Mutating a minibinder against a Chitinophagaceae HPt domain-containing protein

The target is an HPt domain-containing protein from a Chitinophagaceae bacterium.

Target sequence: MSYNFNPRIDRDFIISMYEEDYPYIAEVFSTTYNQLEPELQLLKQTYFKNDLEATRRLVHKLKPAYGFVGLKEIEALCQDFENRCQTATTTSDLSASFHALMPALEEGCDIIKQEIEKLTAYKP

Starting binder: ETVEEIISNIHDLAEEILERIFEILEDDDDDDDEADIDMKKLLIRIFVRYSTRQLRKIERLLRQ

Computed backbone of the complex, before any changes:
């Protein structure tokens, strides 16, 4: 039997980084989830407090976390948001981008959480 | 896969991991966040395990 990742996760990247060490992969995902979950709440608070630089720094920090669990599309959305920060004067300039990004980040966290459950239940 | 490509992949990962550790250290509250400490430790282990495997590939290629 083989393990099947959520299709949003880049399987080739995961195997190239961590091999087929599924307990290790579960640890990567668990540690990542524990860091991301409170950071997403802080990101919302920071954005709505109109702190553009702190918002940019949080997205910059979240970006590679999604990358290391193979969620490359979400990582790219983070990069796009950061790029838009370079020309923004206030957070209101980023409203459309942030309201597209935030649901994607939350969905990514849900995907990670569900994958942890699958990895924990997997018996090769 | 060439020796140069393997070295480049190790270098790219080192840059990514160091940047990520640096970002965690630059948070004003990093001294008491267990999740951040766990992540820093994991990032170091990821680099060590990946790099060791890649260096063994280089060693085998150089024996040819």
């Amino acid at each position: 039997m083989s393990y099947n990742f959520n299709p949003r996760i880049d399987r080739d990247f995961i195997i190239s980084m961590y091999e087929e060490d599924y307990p290790y992969i579960a640890e990567v995902f668990s540690t990542t989830y524990n860091q991301l979950e409170p950071e997403l709440q802080l990101l919302k608070q920071t954005y709505f407090k109109n702190d553009l630089e702190a918002t940019r720094r949080l997205v910059h920090k979240l970006k590679p976390a999604y990358g290391f669990v193979g969620l490359k599309e979400i990582e790219a959305l983070c990069q796009d948001f950061e790029n838009r920060c370079q020309t923004a004067t206030t957070t209101s300039d980023l409203s459309a981008s942030f309201h597209a990004l935030m649901p994607a980040l939350e969905e990514g966290c849900d995907i990670i959480k569900q994958e942890i459950e699958k990895l924990t239940a997997y018996k090769p | 896969e060439t020796v140069e490509e393997i070295i480049s992949n190790i270098h790219d990962l080192a840059e990514e991991i160091l940047e990520r550790i640096f970002e965690i250290l630059e948070d004003d509250d990093d001294d008491d966040d267990e999740a951040d400490i766990d992540m820093k430790k994991l990032l170091i282990r990821i680099f060590v395990r990946y790099s060791t495997r890649q260096l063994r590939k280089i060693e085998r290629l150089l024996r040819q």

All structures and binding effects here come from computation, not from measurement.

The first trial is L42V, at a leucine on the binder's second helix that rests against target V28 and T31. Relative to the starting design, it is likely detrimental to binding. The valine keeps those neighbors and adds target E27, so the contacts do not explain the loss, though valine's poorer fit to helices may contribute.

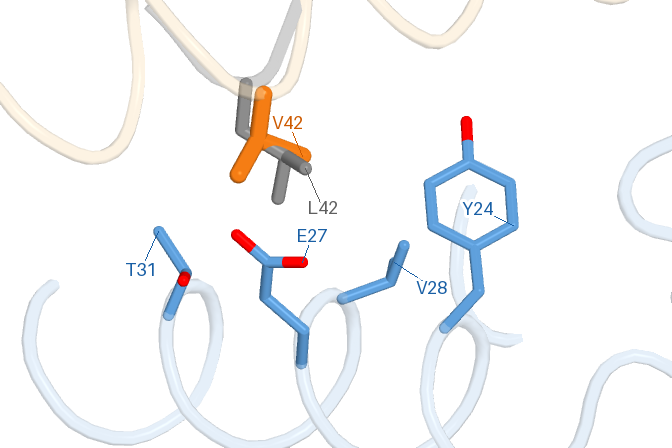
L42V beside target Y24, E27, V28 and T31, with the old side chain gray, the new one orange and target residues blue. Only one of the repeated predictions is pictured each time, with dashes for its possible hydrogen bonds; a bond that most other predictions lack is treated as absent in the text.

I17L/A35N changes a first-helix isoleucine touching target F68 and a second-helix alanine touching target N34. With both applied, binding should weaken. The leucine still meets F68 and the asparagine hydrogen-bonds to the N34 backbone, but binder E19 loses its hydrogen bond to target H60, and packing against target A65 and T32 lapses. Neither mutation can be blamed alone.

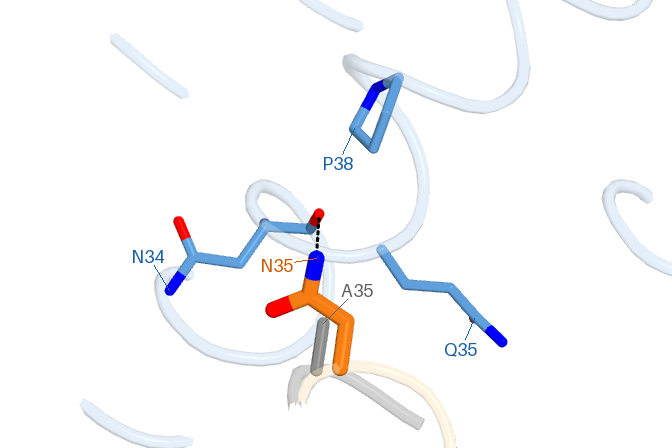
A35N beside target N34, Q35 and P38.

D36P/R49Y replaces an aspartate that hydrogen-bonds to target Q35 and an arginine that forms a salt bridge with target D21 while lying against target Y24. The computed outcome is strongly negative. The proline makes no lasting contact, and the tyrosine meets target Y18 and Y24 but cannot keep the salt bridge. That loss and a proline inside the second helix are both plausible causes.

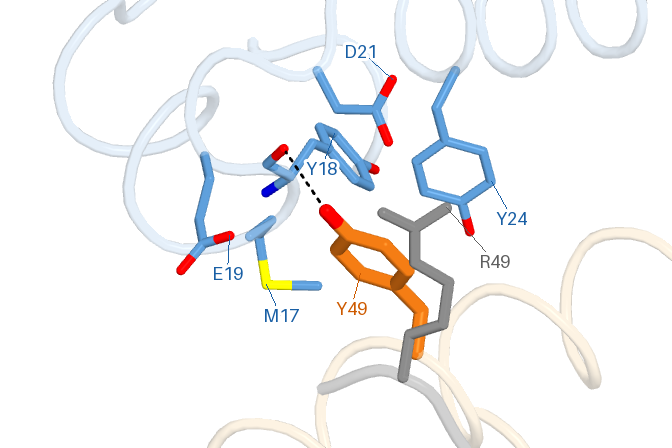
R49Y among target M17, Y18, E19, D21 and Y24.

L42V/R45K revisits the leucine over target V28 and T31 and also changes the arginine paired with target E27. Predicted affinity is about unchanged, so the starting design remains the running best. The lysine preserves the salt bridge and leans on target Y24, while binder I46 gains target V28. Since L42V alone is unfavorable, the lysine appears to compensate.

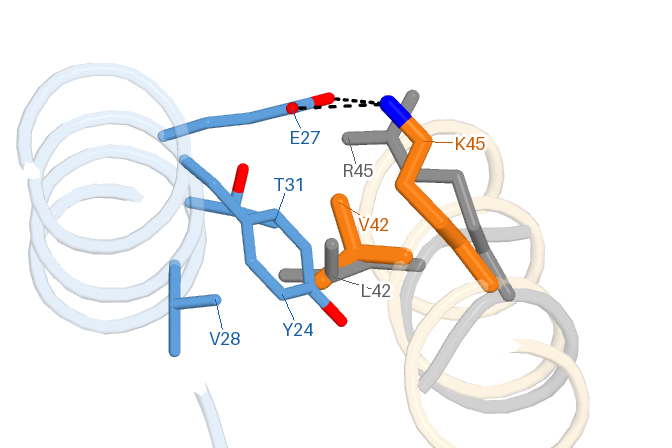
L42V/R45K with target Y24, E27, V28 and T31.

L13H alters a first-helix leucine lying against target M17 and F68. It is likely to be very damaging to binding. The histidine only grazes target S16 and M17, and the helix's contacts rearrange, with binder E16 leaving F68 and the hydrogen bonds to target H60 and Q35 disappearing. A polar ring probably suits this hydrophobic patch poorly.

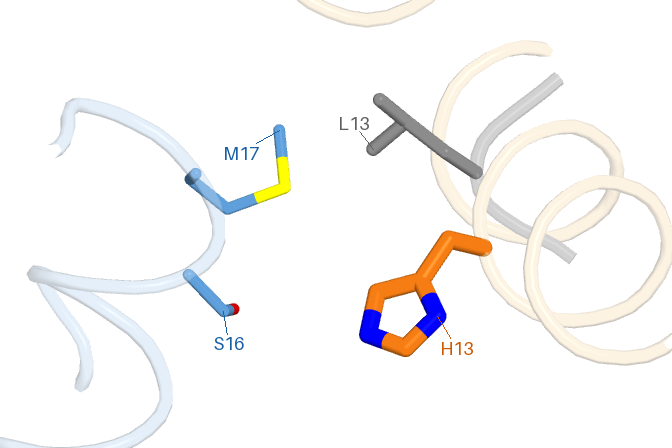
L13H near target S16 and M17, with the old binder laid onto the new pose.

A35L/Y50F enlarges the alanine beside target N34 and removes the hydroxyl from the tyrosine on target M17. When both are applied, binding should weaken sharply. The leucine now touches target Q35 and the phenylalanine stays on M17, while binder R20 loses target Q35 and A65. The leucine may crowd out that arginine, or the hydroxyl may matter; the pair leaves this open.

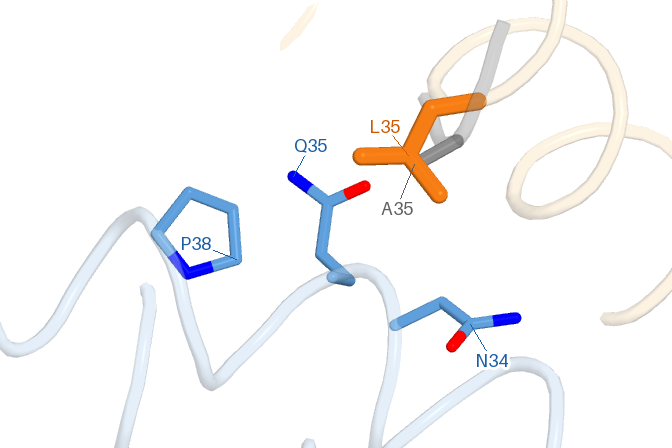
A35L beside target N34, Q35 and P38.

E19F/I24Y replaces the glutamate hydrogen-bonded to target H60 and an isoleucine that only brushes target Q35 and K61. Against the running best, the computed result is negative. The tyrosine hydrogen-bonds to Q35 and lies against target K61 and P64, but the phenylalanine finds no stable partner, and binder L13 and E16 come off target F68. The gains seem to come at the expense of existing packing.

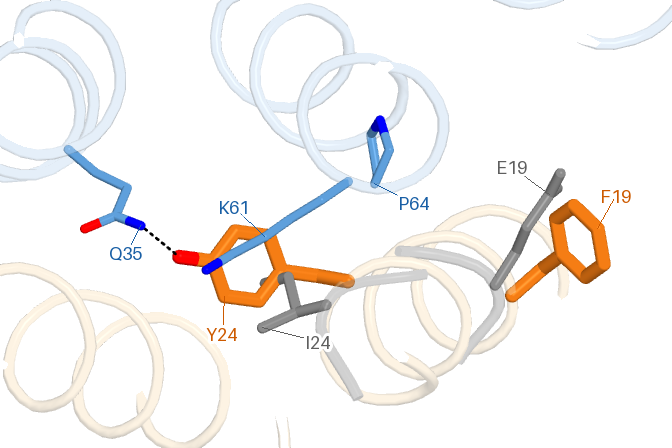
E19F/I24Y with target Q35, K61 and P64, the old binder superimposed on the new pose.

K40I changes a second-helix lysine that has no persistent contact with the target. With it in the sequence, predicted affinity is higher, and this becomes the running best on which the next trials build. The isoleucine does not engage the target either, so the contacts offer no explanation. It may help the binder's own helices pack.

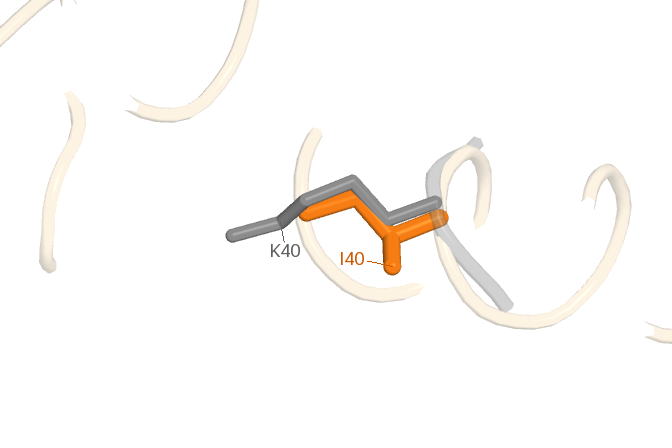
K40I, with no target residue close enough to draw.

E23L/R53F replaces a glutamate resting on target H60 and an arginine that pairs with target E19 and hydrogen-bonds to the backbone of target S16 and M17. The pair is likely neutral and is not kept. The leucine touches target H60 and K61, and the phenylalanine lies against target E19. Either the arginine's polar contacts are dispensable or the new packing offsets their loss.

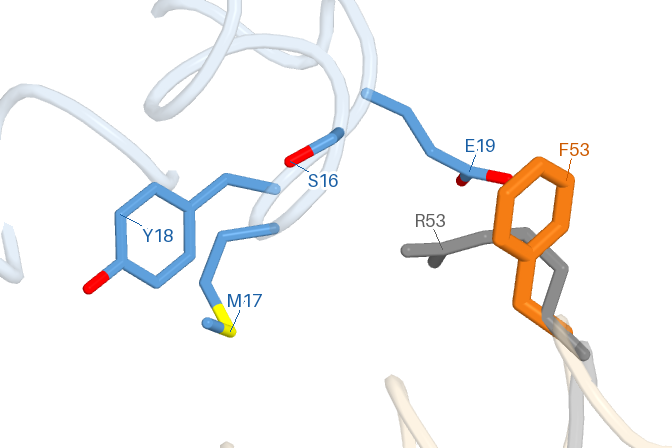
R53F beside target S16, M17, Y18 and E19.

I46M changes the second-helix isoleucine seated against target Y18 and F68. Once it is applied, binding should be much weaker. The methionine keeps both and reaches target M17, but binder L13 and I17 lose their hold on F68. The longer side chain probably disturbs the close fit of its neighbors around that ring.

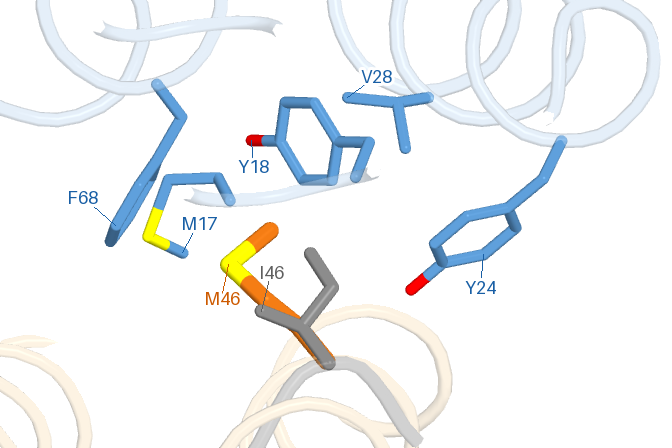
I46M among target M17, Y18, Y24, V28 and F68.

M39E/Y50K puts charges in place of the methionine spanning target T31, T32 and Q35 and the tyrosine on target M17. The computed effect is strongly negative. The glutamate retains only Q35, and although the lysine still touches M17, binder L13 no longer does. Both sites plausibly prefer uncharged bulk, but their shares cannot be separated.

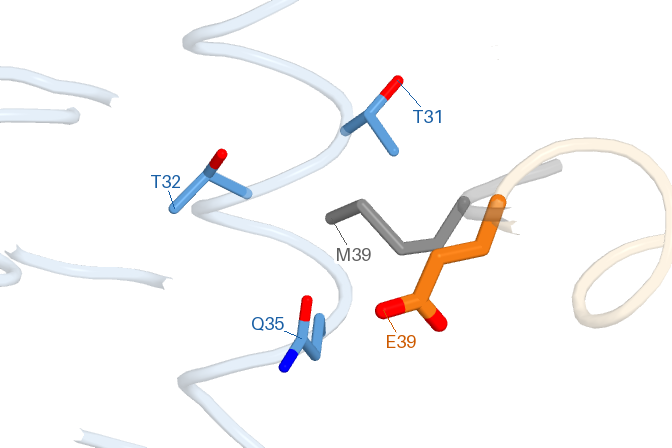
M39E beside target T31, T32 and Q35.

E23Y/R49E changes the glutamate on target H60 and reverses the charge of the arginine paired with target D21. Affinity is expected to be lower. The tyrosine stays on H60, and the new glutamate keeps the arginine's contact with target Y24 but loses the salt bridge. Placing an acid near D21 is the likelier cost.

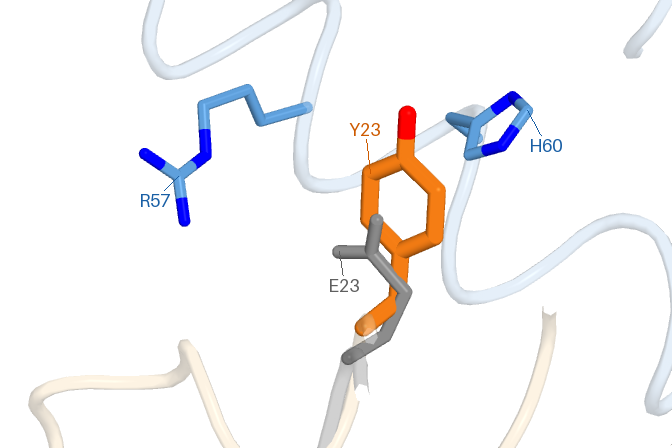
E23Y beside target R57 and H60.

D27N neutralizes a loop aspartate that pairs with target K61 but also sits near the like charge of target E39. It is likely neutral for binding, and the running best stands. The asparagine only skims target R57 and K61, so losing an attraction and a repulsion together may roughly cancel.

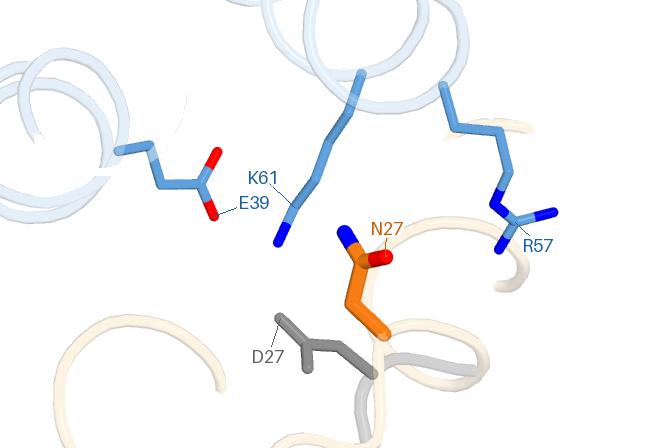
D27N near target E39, R57 and K61.

R49T shortens the arginine that reaches target D21 and Y24. With this mutation, binding should weaken. The threonine hydrogen-bonds to Y24, which apparently does not make up for the missing salt bridge.

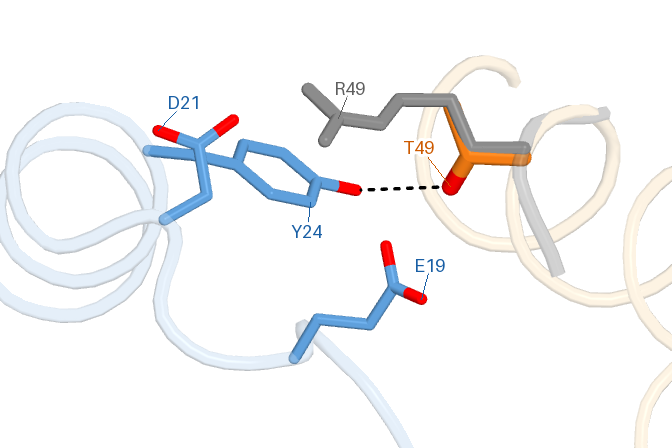
R49T with target E19, D21 and Y24.

R49E alone reverses the charge of the same arginine, the partner of target D21. The computed outcome is strongly negative. The glutamate still lies on target Y24, but the salt bridge goes, as does binder E19's hydrogen bond to target H60. A larger penalty than with threonine fits an acidic patch that favors positive charge, and the milder result of E23Y/R49E suggests that the tyrosine cushions the loss.

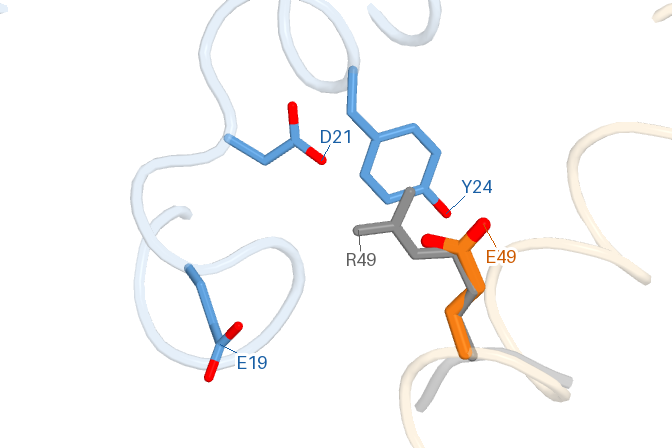
R49E with target E19, D21 and Y24.

M39T shortens the methionine lying across target T31, T32 and Q35. Once it is in the sequence, modelled affinity is lower. The threonine hydrogen-bonds to Q35 but loses T31 and T32, just as glutamate does here. The site probably needs a long nonpolar side chain to cover this stretch of target helix.

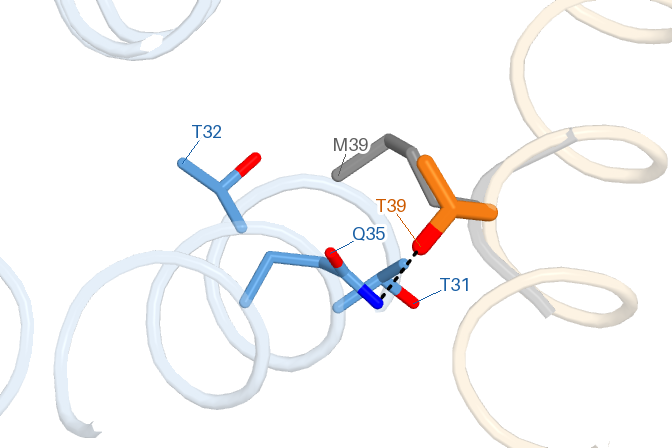
M39T beside target T31, T32 and Q35.

D30E lengthens a loop aspartate that scarcely reaches target K61. It is likely to leave binding about the same and is not carried forward. The glutamate holds no regular contact, consistent with a peripheral position that accepts either acid.

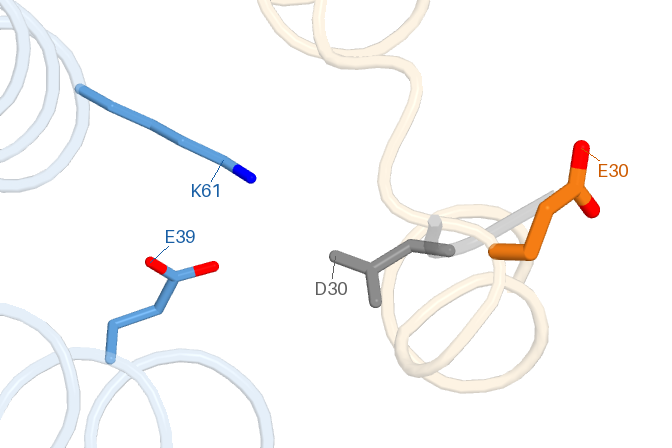
D30E near target E39 and K61.

R20F/I24L replaces a first-helix arginine, which hydrogen-bonds to target Q35 and lies over target P64, A65 and F68, and the isoleucine that brushes target Q35 and K61. When both are applied, binding should strengthen, making this the running best. The phenylalanine covers P64, A65 and F68 without the hydrogen bond, the leucine settles against Q35, and binder M39 slips off target T32. An aromatic ring plausibly suits that nonpolar surface better than a charged side chain, though neither mutation is tested alone.

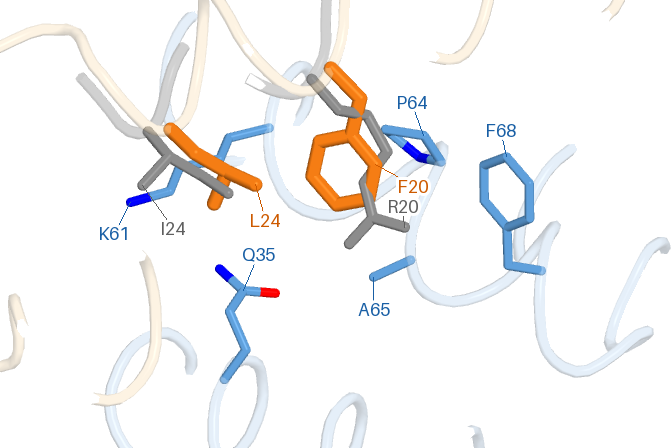
R20F/I24L with target Q35, K61, P64, A65 and F68.

The best design overall, predicted to bind better than the start and with a confidently modelled interface, carries R20F/I24L/K40I: ETVEEIISNIHDLAEEILEFIFELLEDDDDDDDEADIDMIKLLIRIFVRYSTRQLRKIERLLRQ

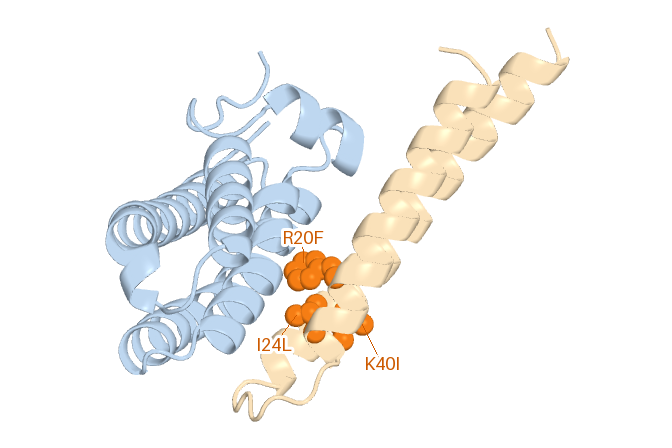
The whole final complex, with the target pale blue, the binder pale orange and the side chains of R20F/I24L/K40I as orange spheres.

The predictions favor a closely fitted hydrophobic center on target M17, Y18, P64, A65 and F68, supplied by binder L13, I17, F20, L43, I46 and Y50. Phenylalanine at binder position 20 is favored together with leucine at 24, and isoleucine at 40 helps without a lasting target contact. Along target V28, T31 and Q35, the longer nonpolar side chains of binder M39 and L42 do better than short branched ones. At the acidic rim, the models favor arginine at binder position 49 for target D21, while either arginine or lysine at 45 can pair with target E27.

The changes to avoid, by these predictions, are histidine at binder position 13, methionine at 46, threonine at 39 and loss of the positive charge at 49, above all its reversal. D36P, A35L, M39E and replacements of binder Y50 are suspect, though each is seen only alongside another mutation. Conservative changes at binder loop positions 27 and 30 make little difference, and a new contact is a poor trade when it loosens the packing around target F68.